Engineer: What surface does this nanobody cover on its target, a DUF2314 domain-containing protein from Bacillus?

The target sequence is: MTWYLDNVYELNKEAPYTFYLPSSEVLEKLKVGDLVKLIFVSKNEEEDGFNGERMWVEIIERNEKKFVGELSNEPYRLDLKIGDKISFGMENICGARRSRVSNAGA

The starting nanobody is: QVQLVESGGGLVQSGDSLRLSCTASGRSISLSVMGWYRQAPGKRRELVADIRSNGITNYADSVKGRFTISRDNTKDTVYLQMNSLKPEDTAVYYCNAYDRVGSENYWGKGTQVTVSS

The two are predicted to dock like this:
Amino acid sequence: MTWYLDNVYELNKEAPYTFYLPSSEVLEKLKVGDLVKLIFVSKNEEEDGFNGERMWVEIIERNEKKFVGELSNEPYRLDLKIGDKISFGMENICGARRSRVSNAGA
Amino acid sequence: QVQLVESGGGLVQSGDSLRLSCTASGRSISLSVMGWYRQAPGKRRELVADIRSNGITNYADSVKGRFTISRDNTKDTVYLQMNSLKPEDTAVYYCNAYDRVGSENYWGKGTQVTVSS
Repeated sequence: MTWYLDNVYELNKEAPYTFYLPSSEVLEKLKVGDLVKLIFVSKNEEEDGFNGERMWVEIIERNEKKFVGELSNEPYRLDLKIGDKISFGMENICGARRSRVSNAGA
Repeated sequence: QVQLVESGGGLVQSGDSLRLSCTASGRSISLSVMGWYRQAPGKRRELVADIRSNGITNYADSVKGRFTISRDNTKDTVYLQMNSLKPEDTAVYYCNAYDRVGSENYWGKGTQVTVSS
């Protein structure tokens, strides 16, 4: 199954009051072990059209504004599994949280 | 919420051209991925073409070189120019809009295209 990551900067630019991004301060401080939320877009093989899923990815590498992470939840519609490696950039991140410091109540 | 209305279908002969239009109301299509699908009798609905908000297009192999998808966001309209039509292109053609913000699909009611030999 073919999929791609959506560009959240475009979505925020066009819908600034309904589609929010993490602050630049949060994005600058992202490190290995942190979780980020990405939007995976694919064609819907069972029900024509497109499928968009928001999934968590744990950062395992960072080089400035480029990241590699491991998928942290199992998707409903994609042929991906927990631990699969995902390459992404700042423009793909729609949410963030600290993995060990973000306790219950986040 | 979003309503899609197709037009431009009809009966034509093999080799003819048709231009389909799909106009959206209720919401701008500027962020949407727009597409055309078709369903012939007794077959599953299949992708014909889609076009991203930035204009990047994708076509089914069976229509490449003959069909052209385009969009006019100022009119909230997407088009399908169908050239060199064949009897195999006979189907109901449906407009689709994928809203990227809400991750939702919307569908028109379809327009019939019939190509006689």

Analyst: It covers part of a helix, neighboring loops and a stretch of strands. There the target mixes acidic residues, including Asp6, Glu10 and Asp48, with hydrophobic Leu11, Phe19 and Phe50 and basic Lys43 and Arg54. Numbering is sequential along each chain, with no antibody scheme. Structures and binding effects alike are computed, not measured, and may be mistaken.

Engineer: Each round modifies the best binder so far, the template. The first puts aspartate in place of Ser53, a CDR2 residue with no stable target contact. In which direction does that push predicted binding?

Analyst: Nowhere; predicted binding stays put, and so does the template. The aspartate finds no partner either, though binder Arg52 gains a hydrogen bond to target Tyr4.

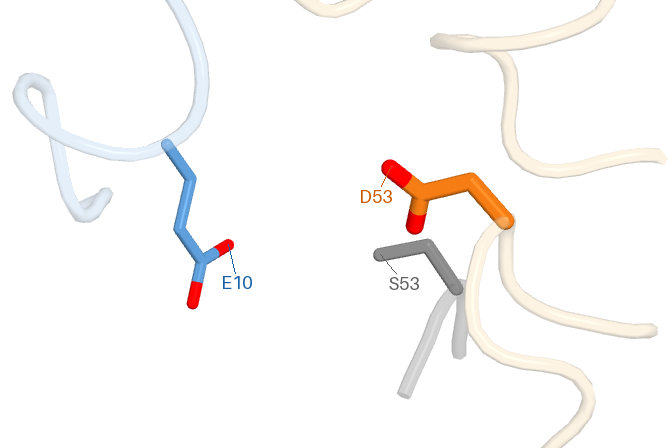
Aspartate (orange) in place of binder Ser53 (gray), with target Glu10 (blue). Dashes in these pictures mark polar contacts in a single prediction; only those that persist from model to model count as bonds in the text.

Engineer: Gly102 in CDR3 also lacks a lasting contact. Is leucine in its place harmful or helpful?

Analyst: Helpful, by the prediction, so this becomes the template. Leu102 makes no steady contact, while binder Arg45 gains a hydrogen bond to the backbone of target Glu47. Replacing flexible glycine may steady the loop, but the local contacts offer no explanation.

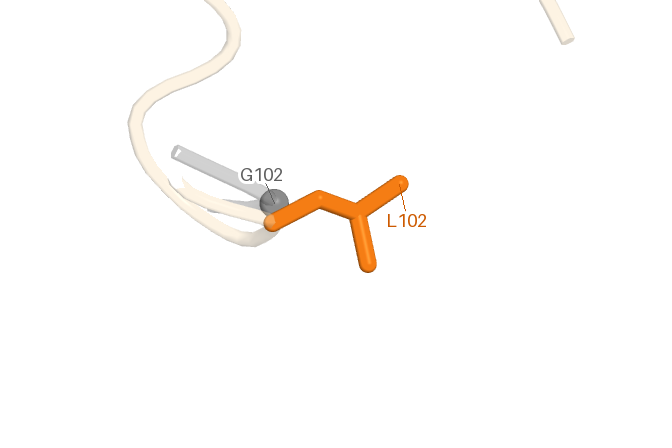
Leucine in place of binder Gly102.

Engineer: Asn105 in CDR3 rests against target Gly49 and hydrogen-bonds to the backbone of target Phe50. Is arginine in its place predicted to improve on the template?

Analyst: No, a step backward. Arg105 lies against target Asp48, Phe50 and Asn51 and bonds to the Asp48 backbone, but the original bond is gone and nearby contacts rearrange. It also approaches target Arg77, so repulsion may contribute.

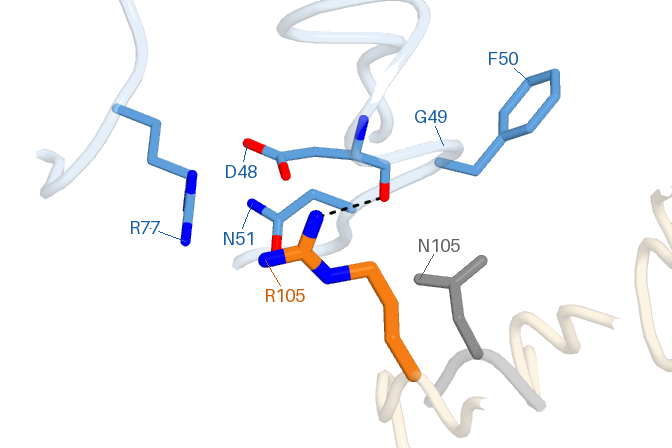
Arginine in place of binder Asn105, with target Asp48, Phe50, Asn51 and Arg77.

Engineer: Arg100 in CDR3 forms salt bridges with target Asp6 and Glu10 and leans on target Leu11. Give me a call on lysine in its place: keep, cut, or indifferent?

Analyst: Cut; predicted binding worsens sharply. Lysine retains both bridges and touches target Asp6, but loses Leu11, and binder Val101 loses its backbone hydrogen bond to target Arg54. Charge alone seems insufficient; arginine's broad, flat tip may also position the loop.

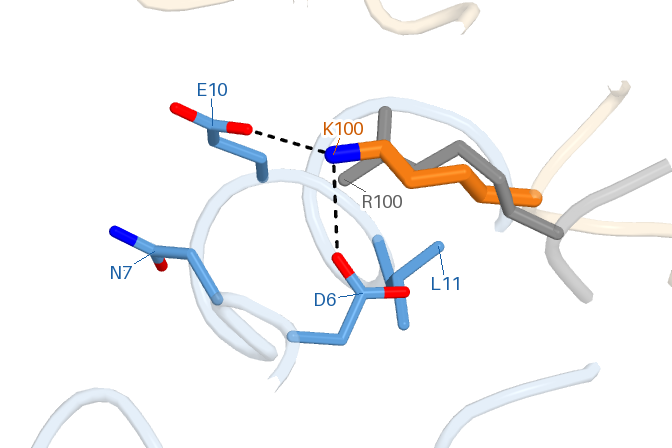
Lysine in place of binder Arg100, with target Asp6, Glu10 and Leu11.

Engineer: Next, CDR3 takes leucine in place of Tyr98, alanine in place of Val101 and aspartate in place of Asn105. On the target, the tyrosine touches Phe50 and Asn51 and bonds to the Gly52 backbone, the valine's backbone bonds to Arg54, and the asparagine meets Gly49 and Phe50. Is this variant expected to bind less well than the template?

Analyst: Yes, it is predicted to bind much less well. No reliable bound arrangement emerges, so there are no new contacts to read. Losing the aromatic ring may matter, but the three effects cannot be separated.

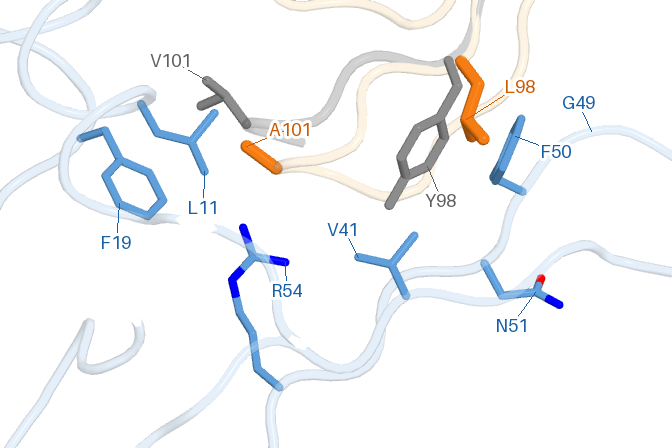
Leucine in place of binder Tyr98 and alanine in place of Val101, overlaid on the template's pose, with target Phe19, Phe50 and Arg54.

Engineer: Ser30 in CDR1 only grazes target Glu14. Which way does alanine in its place push predicted binding?

Analyst: Nowhere; modelled binding is about level, and serine stays. Alanine has no stable contact, suggesting the hydroxyl contributes little.

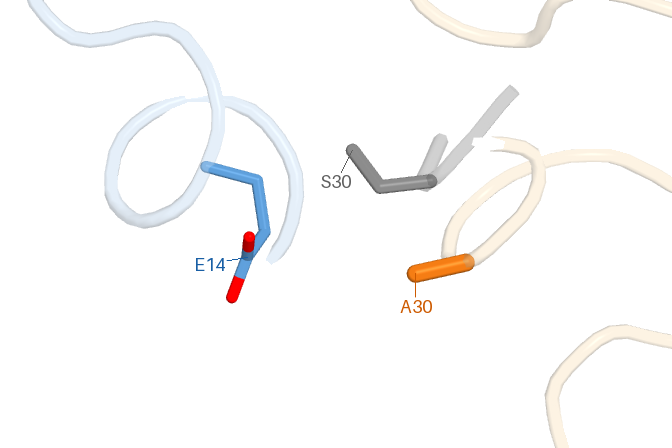
Alanine in place of binder Ser30, with target Glu14.

Engineer: Binder Asp50 in CDR2 forms a salt bridge with target Lys43. Is tryptophan in its place harmful or helpful?

Analyst: Harmful, according to the prediction. Tryptophan settles against target Phe50, but the bridge disappears, as does binder Arg45's bond to target Glu47. The hydrophobic contact apparently fails to repay those losses.

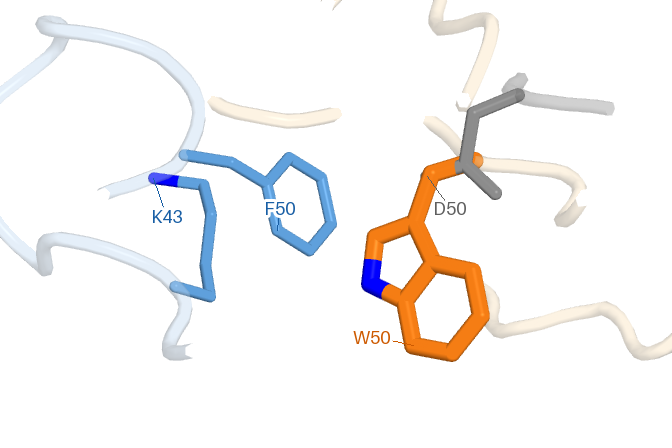
Tryptophan in place of binder Asp50, with target Lys43 and Phe50.

Engineer: Now take phenylalanine in place of Leu31, threonine in place of Arg52 and glutamate in place of Tyr98. On the target, the CDR1 leucine contacts Leu11 and Glu14, the CDR2 arginine brushes Tyr4, and the tyrosine spans Phe50 to Gly52. Is an improvement predicted?

Analyst: No, a large step backward, with no dependable placement on the target. A charge beside target Phe50 could be costly, though either other change could contribute.

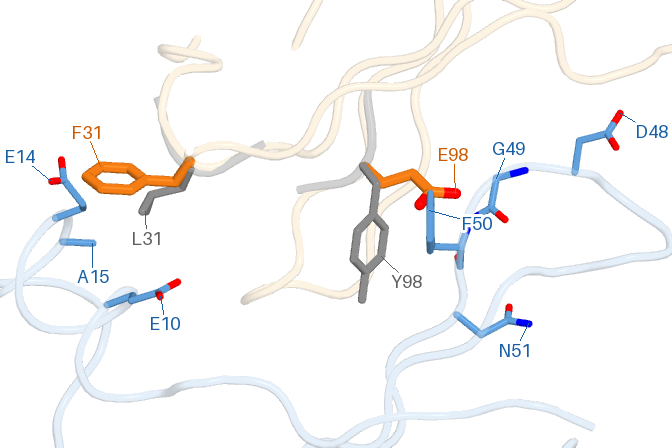
Glutamate in place of binder Tyr98 and phenylalanine in place of Leu31, overlaid on the template's pose, with target Glu14 and Phe50.

Engineer: This round has tyrosine in place of Ser30, serine in place of CDR3's Asn96 and glutamate in place of Arg100. The first two originals skim target Glu14 and Gly49, respectively; the arginine bridges target Asp6 and Glu10. Keep, cut, or indifferent?

Analyst: Cut; computed binding worsens greatly, and the complex is too uncertain to describe. Glutamate facing two acidic residues would plausibly be repelled, but this round doesn't isolate it.

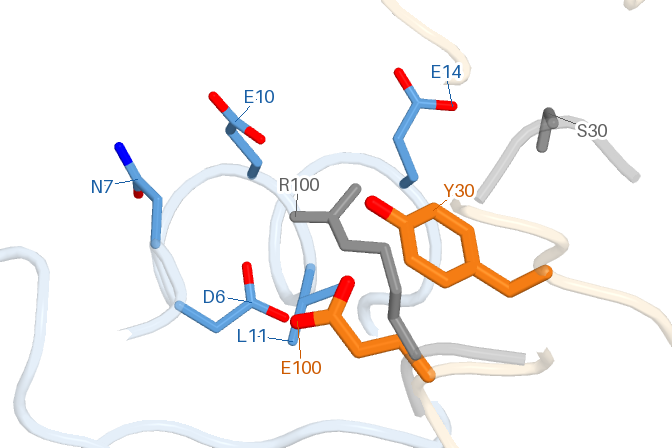
Glutamate in place of binder Arg100 and tyrosine in place of Ser30, overlaid on the template's pose, with target Asp6, Glu10 and Glu14.

Engineer: Consider just phenylalanine in place of Tyr98, which touches target Phe50 and Asn51 and bonds to the backbone of target Gly52. Would that variant be expected to bind less well?

Analyst: No, predicted binding is comparable, and the template stands. Phenylalanine preserves both packing contacts without the hydrogen bond, so the hydroxyl looks dispensable.

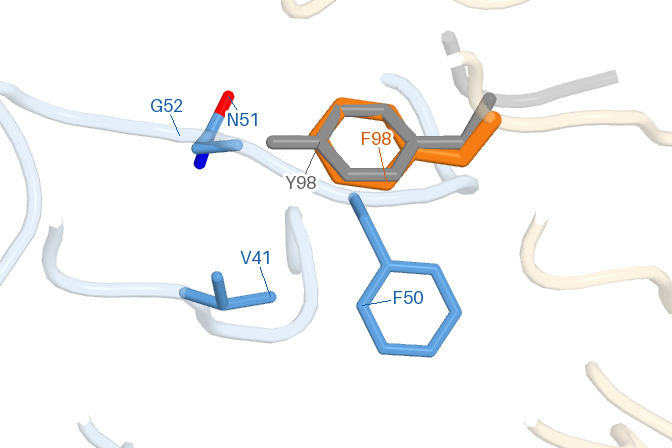
Phenylalanine in place of binder Tyr98, with target Phe50, Asn51 and Gly52.

Engineer: Starting from those same tyrosine contacts, in which direction does asparagine in place of Tyr98 push modelled binding?

Analyst: Steeply downward in the prediction, leaving no trustworthy bound structure. A small polar amide probably cannot cover target Phe50 as a ring does.

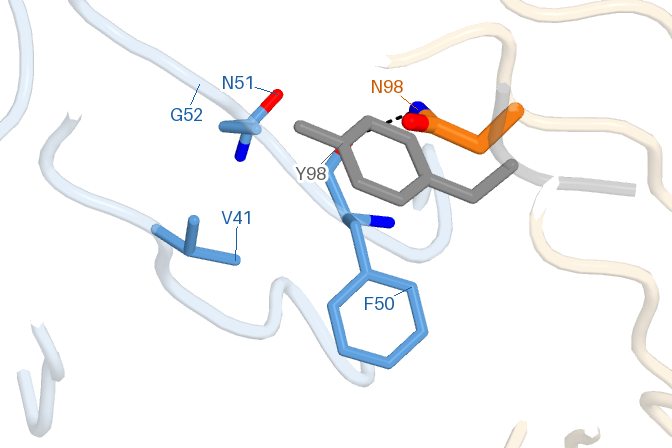
Asparagine in place of binder Tyr98, with target Val41, Phe50 and Asn51.

Engineer: And alanine in place of Tyr98, against that same target strand: harmful or helpful?

Analyst: Very harmful, the prediction suggests, again without a clear docking position. Only a methyl group remains, strengthening the inference that the ring's packing is what counts.

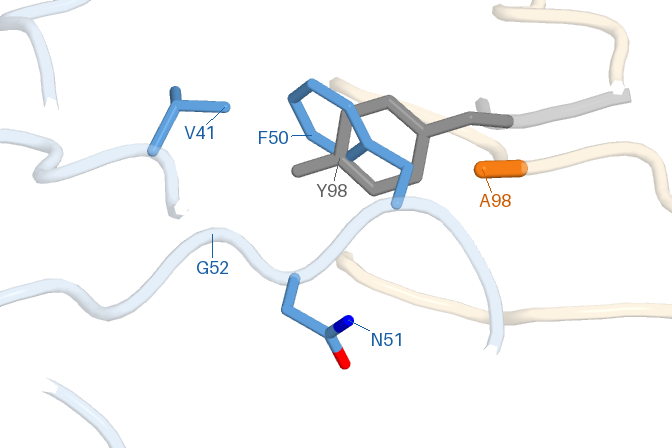
Alanine in place of binder Tyr98, with target Val41, Phe50 and Asn51.

Engineer: Binder Arg52 makes only glancing contact with target Tyr4. Is asparagine in its place predicted to be an improvement?

Analyst: No, roughly equal, so arginine stays. Asparagine holds no steady contact. Binder Arg45's bond to target Glu47 and binder Tyr98's contact with target Asn51 also lapse, apparently at little cost.

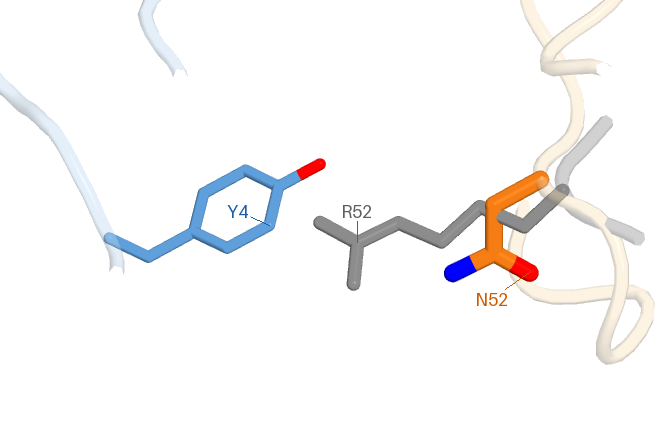
Asparagine in place of binder Arg52, with target Tyr4.

Engineer: Next come tyrosine in place of Ser30, tryptophan in place of Arg52 and tyrosine in place of Ser103. The first two originals lightly touch target Glu14 and Tyr4; Ser103, in CDR3, hydrogen-bonds to target Arg54. Keep, cut, or indifferent?

Analyst: Cut; expected binding is far worse, and no convincing complex forms. Three bulky rings may crowd the interface, but no single one can be blamed.

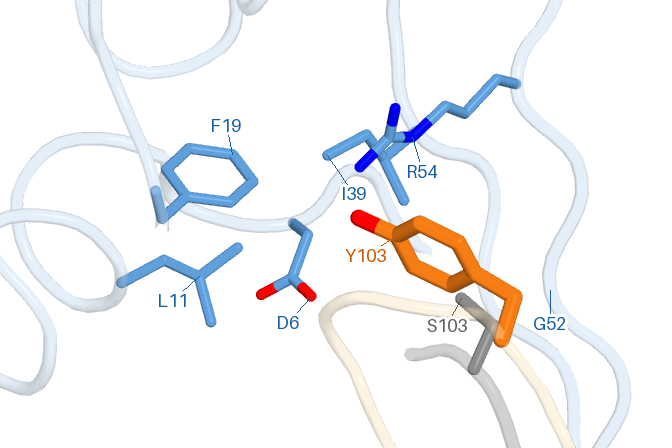
Tyrosine in place of binder Ser103, with target Phe19, Ile39, Gly52 and Arg54.

Engineer: Take glutamine in place of both Tyr98 and Arg100, with leucine in place of Val101. On the target, the originals engage Phe50 to Gly52, the Asp6 and Glu10 pair with Leu11, and Arg54, respectively. Is this one expected to bind less well than the template?

Analyst: Yes, predicted binding is far weaker, with the binder's placement unresolved. That fits losing both the ring and the arginine, though their shares, and the leucine's, are unknown.

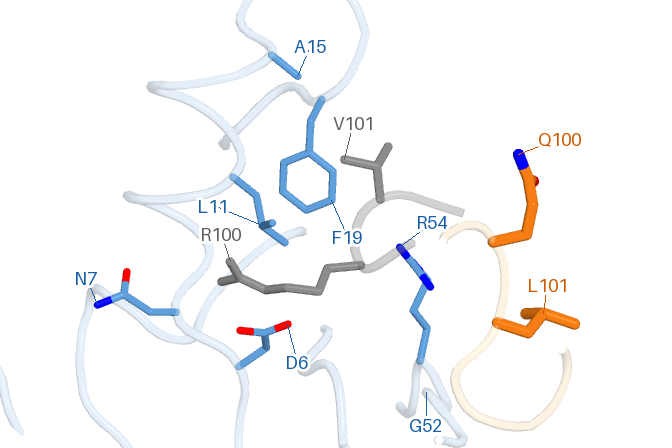
Glutamine in place of binder Arg100 and leucine in place of Val101, overlaid on the template's pose, with target Asp6, Leu11, Phe19 and Arg54.

Engineer: Now it's leucine in place of Ser30 and phenylalanine in place of both Tyr98 and Ser103. On the target, the originals respectively graze Glu14, lie along Phe50 to Gly52, and bond to Arg54. Which way does predicted binding move?

Analyst: Upward, as modelled, and all three changes enter the template. Leu30 rests against target Glu14, Phe98 retains target Phe50 and Asn51, and Phe103 trades the hydrogen bond for packing across target Ile39, Gly52, Glu53 and Arg54. Since Phe98 alone is neutral, added packing at 30 or 103 is the likely source, but neither is isolated.

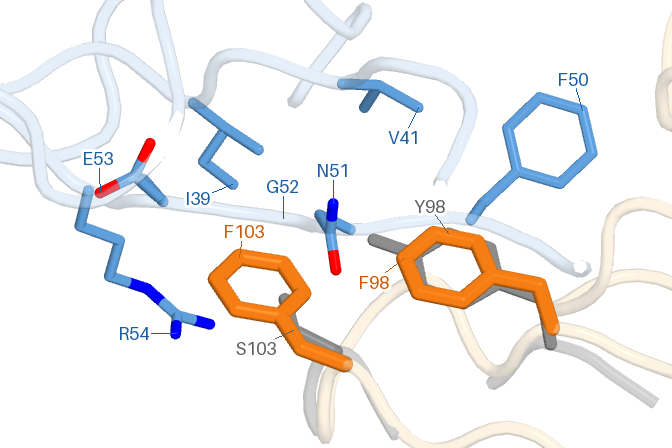
Phenylalanine in place of binder Tyr98 and Ser103, with target Ile39, Val41 and Phe50 through Arg54.

Engineer: Ser32 in CDR1 has no persistent target contact. Is leucine in its place harmful or helpful?

Analyst: Helpful in the prediction, so it joins the template. Leu32 has no stable contact itself, but binder Ser53 gains a hydrogen bond to target Glu10, and binder Phe98 reaches target Val41. The effect may be indirect, through the way the loops sit.

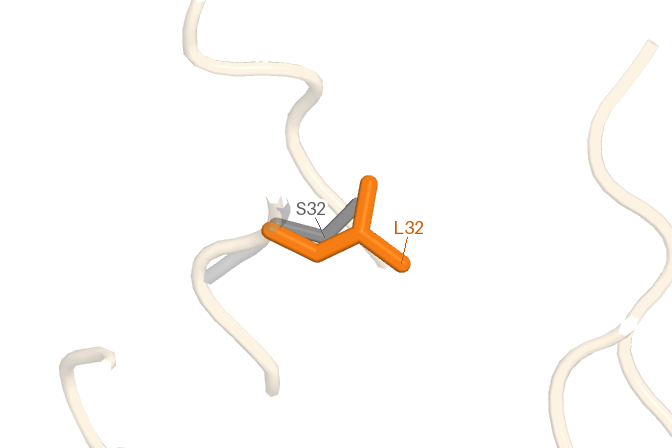
Leucine in place of binder Ser32.

Engineer: Which design comes out best overall?

Analyst: That latest template, with leucine in place of Ser30, Ser32 and Gly102 and phenylalanine in place of Tyr98 and Ser103. It is predicted to bind far better than the start, with a confidently modelled interface.

Its sequence is: QVQLVESGGGLVQSGDSLRLSCTASGRSILLLVMGWYRQAPGKRRELVADIRSNGITNYADSVKGRFTISRDNTKDTVYLQMNSLKPEDTAVYYCNAFDRVLFENYWGKGTQVTVSS

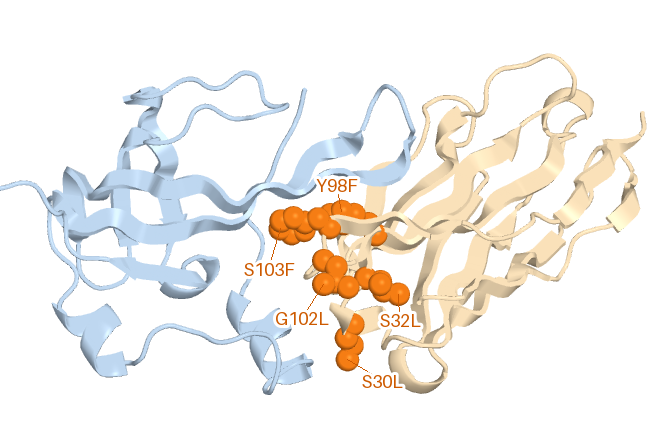
The whole final complex, with the target pale blue, the binder pale orange and side chains that differ from the start as orange spheres.

Engineer: So what does this target want from a binder?

Analyst: The predictions favor two CDR3 anchors: an aromatic ring at 98, tyrosine or phenylalanine, against target Phe50, and arginine at 100 spanning target Asp6, Glu10 and Leu11. They also favor binder Asp50 opposite target Lys43 and binder Asn105 along the target backbone. Binder framework residues Tyr37, Arg45 and Trp107 surround target Asp48, although no round tests them.

Around that core, predicted gains come with hydrophobic residues: binder Leu30 and Phe103, introduced together alongside Phe98, and Leu32 and Leu102, which seem to act indirectly. The predictions argue against small side chains at binder position 98, even a conservative lysine at 100, tryptophan at 50, arginine at 105, and the combination of tyrosines at 30 and 103 with tryptophan at 52.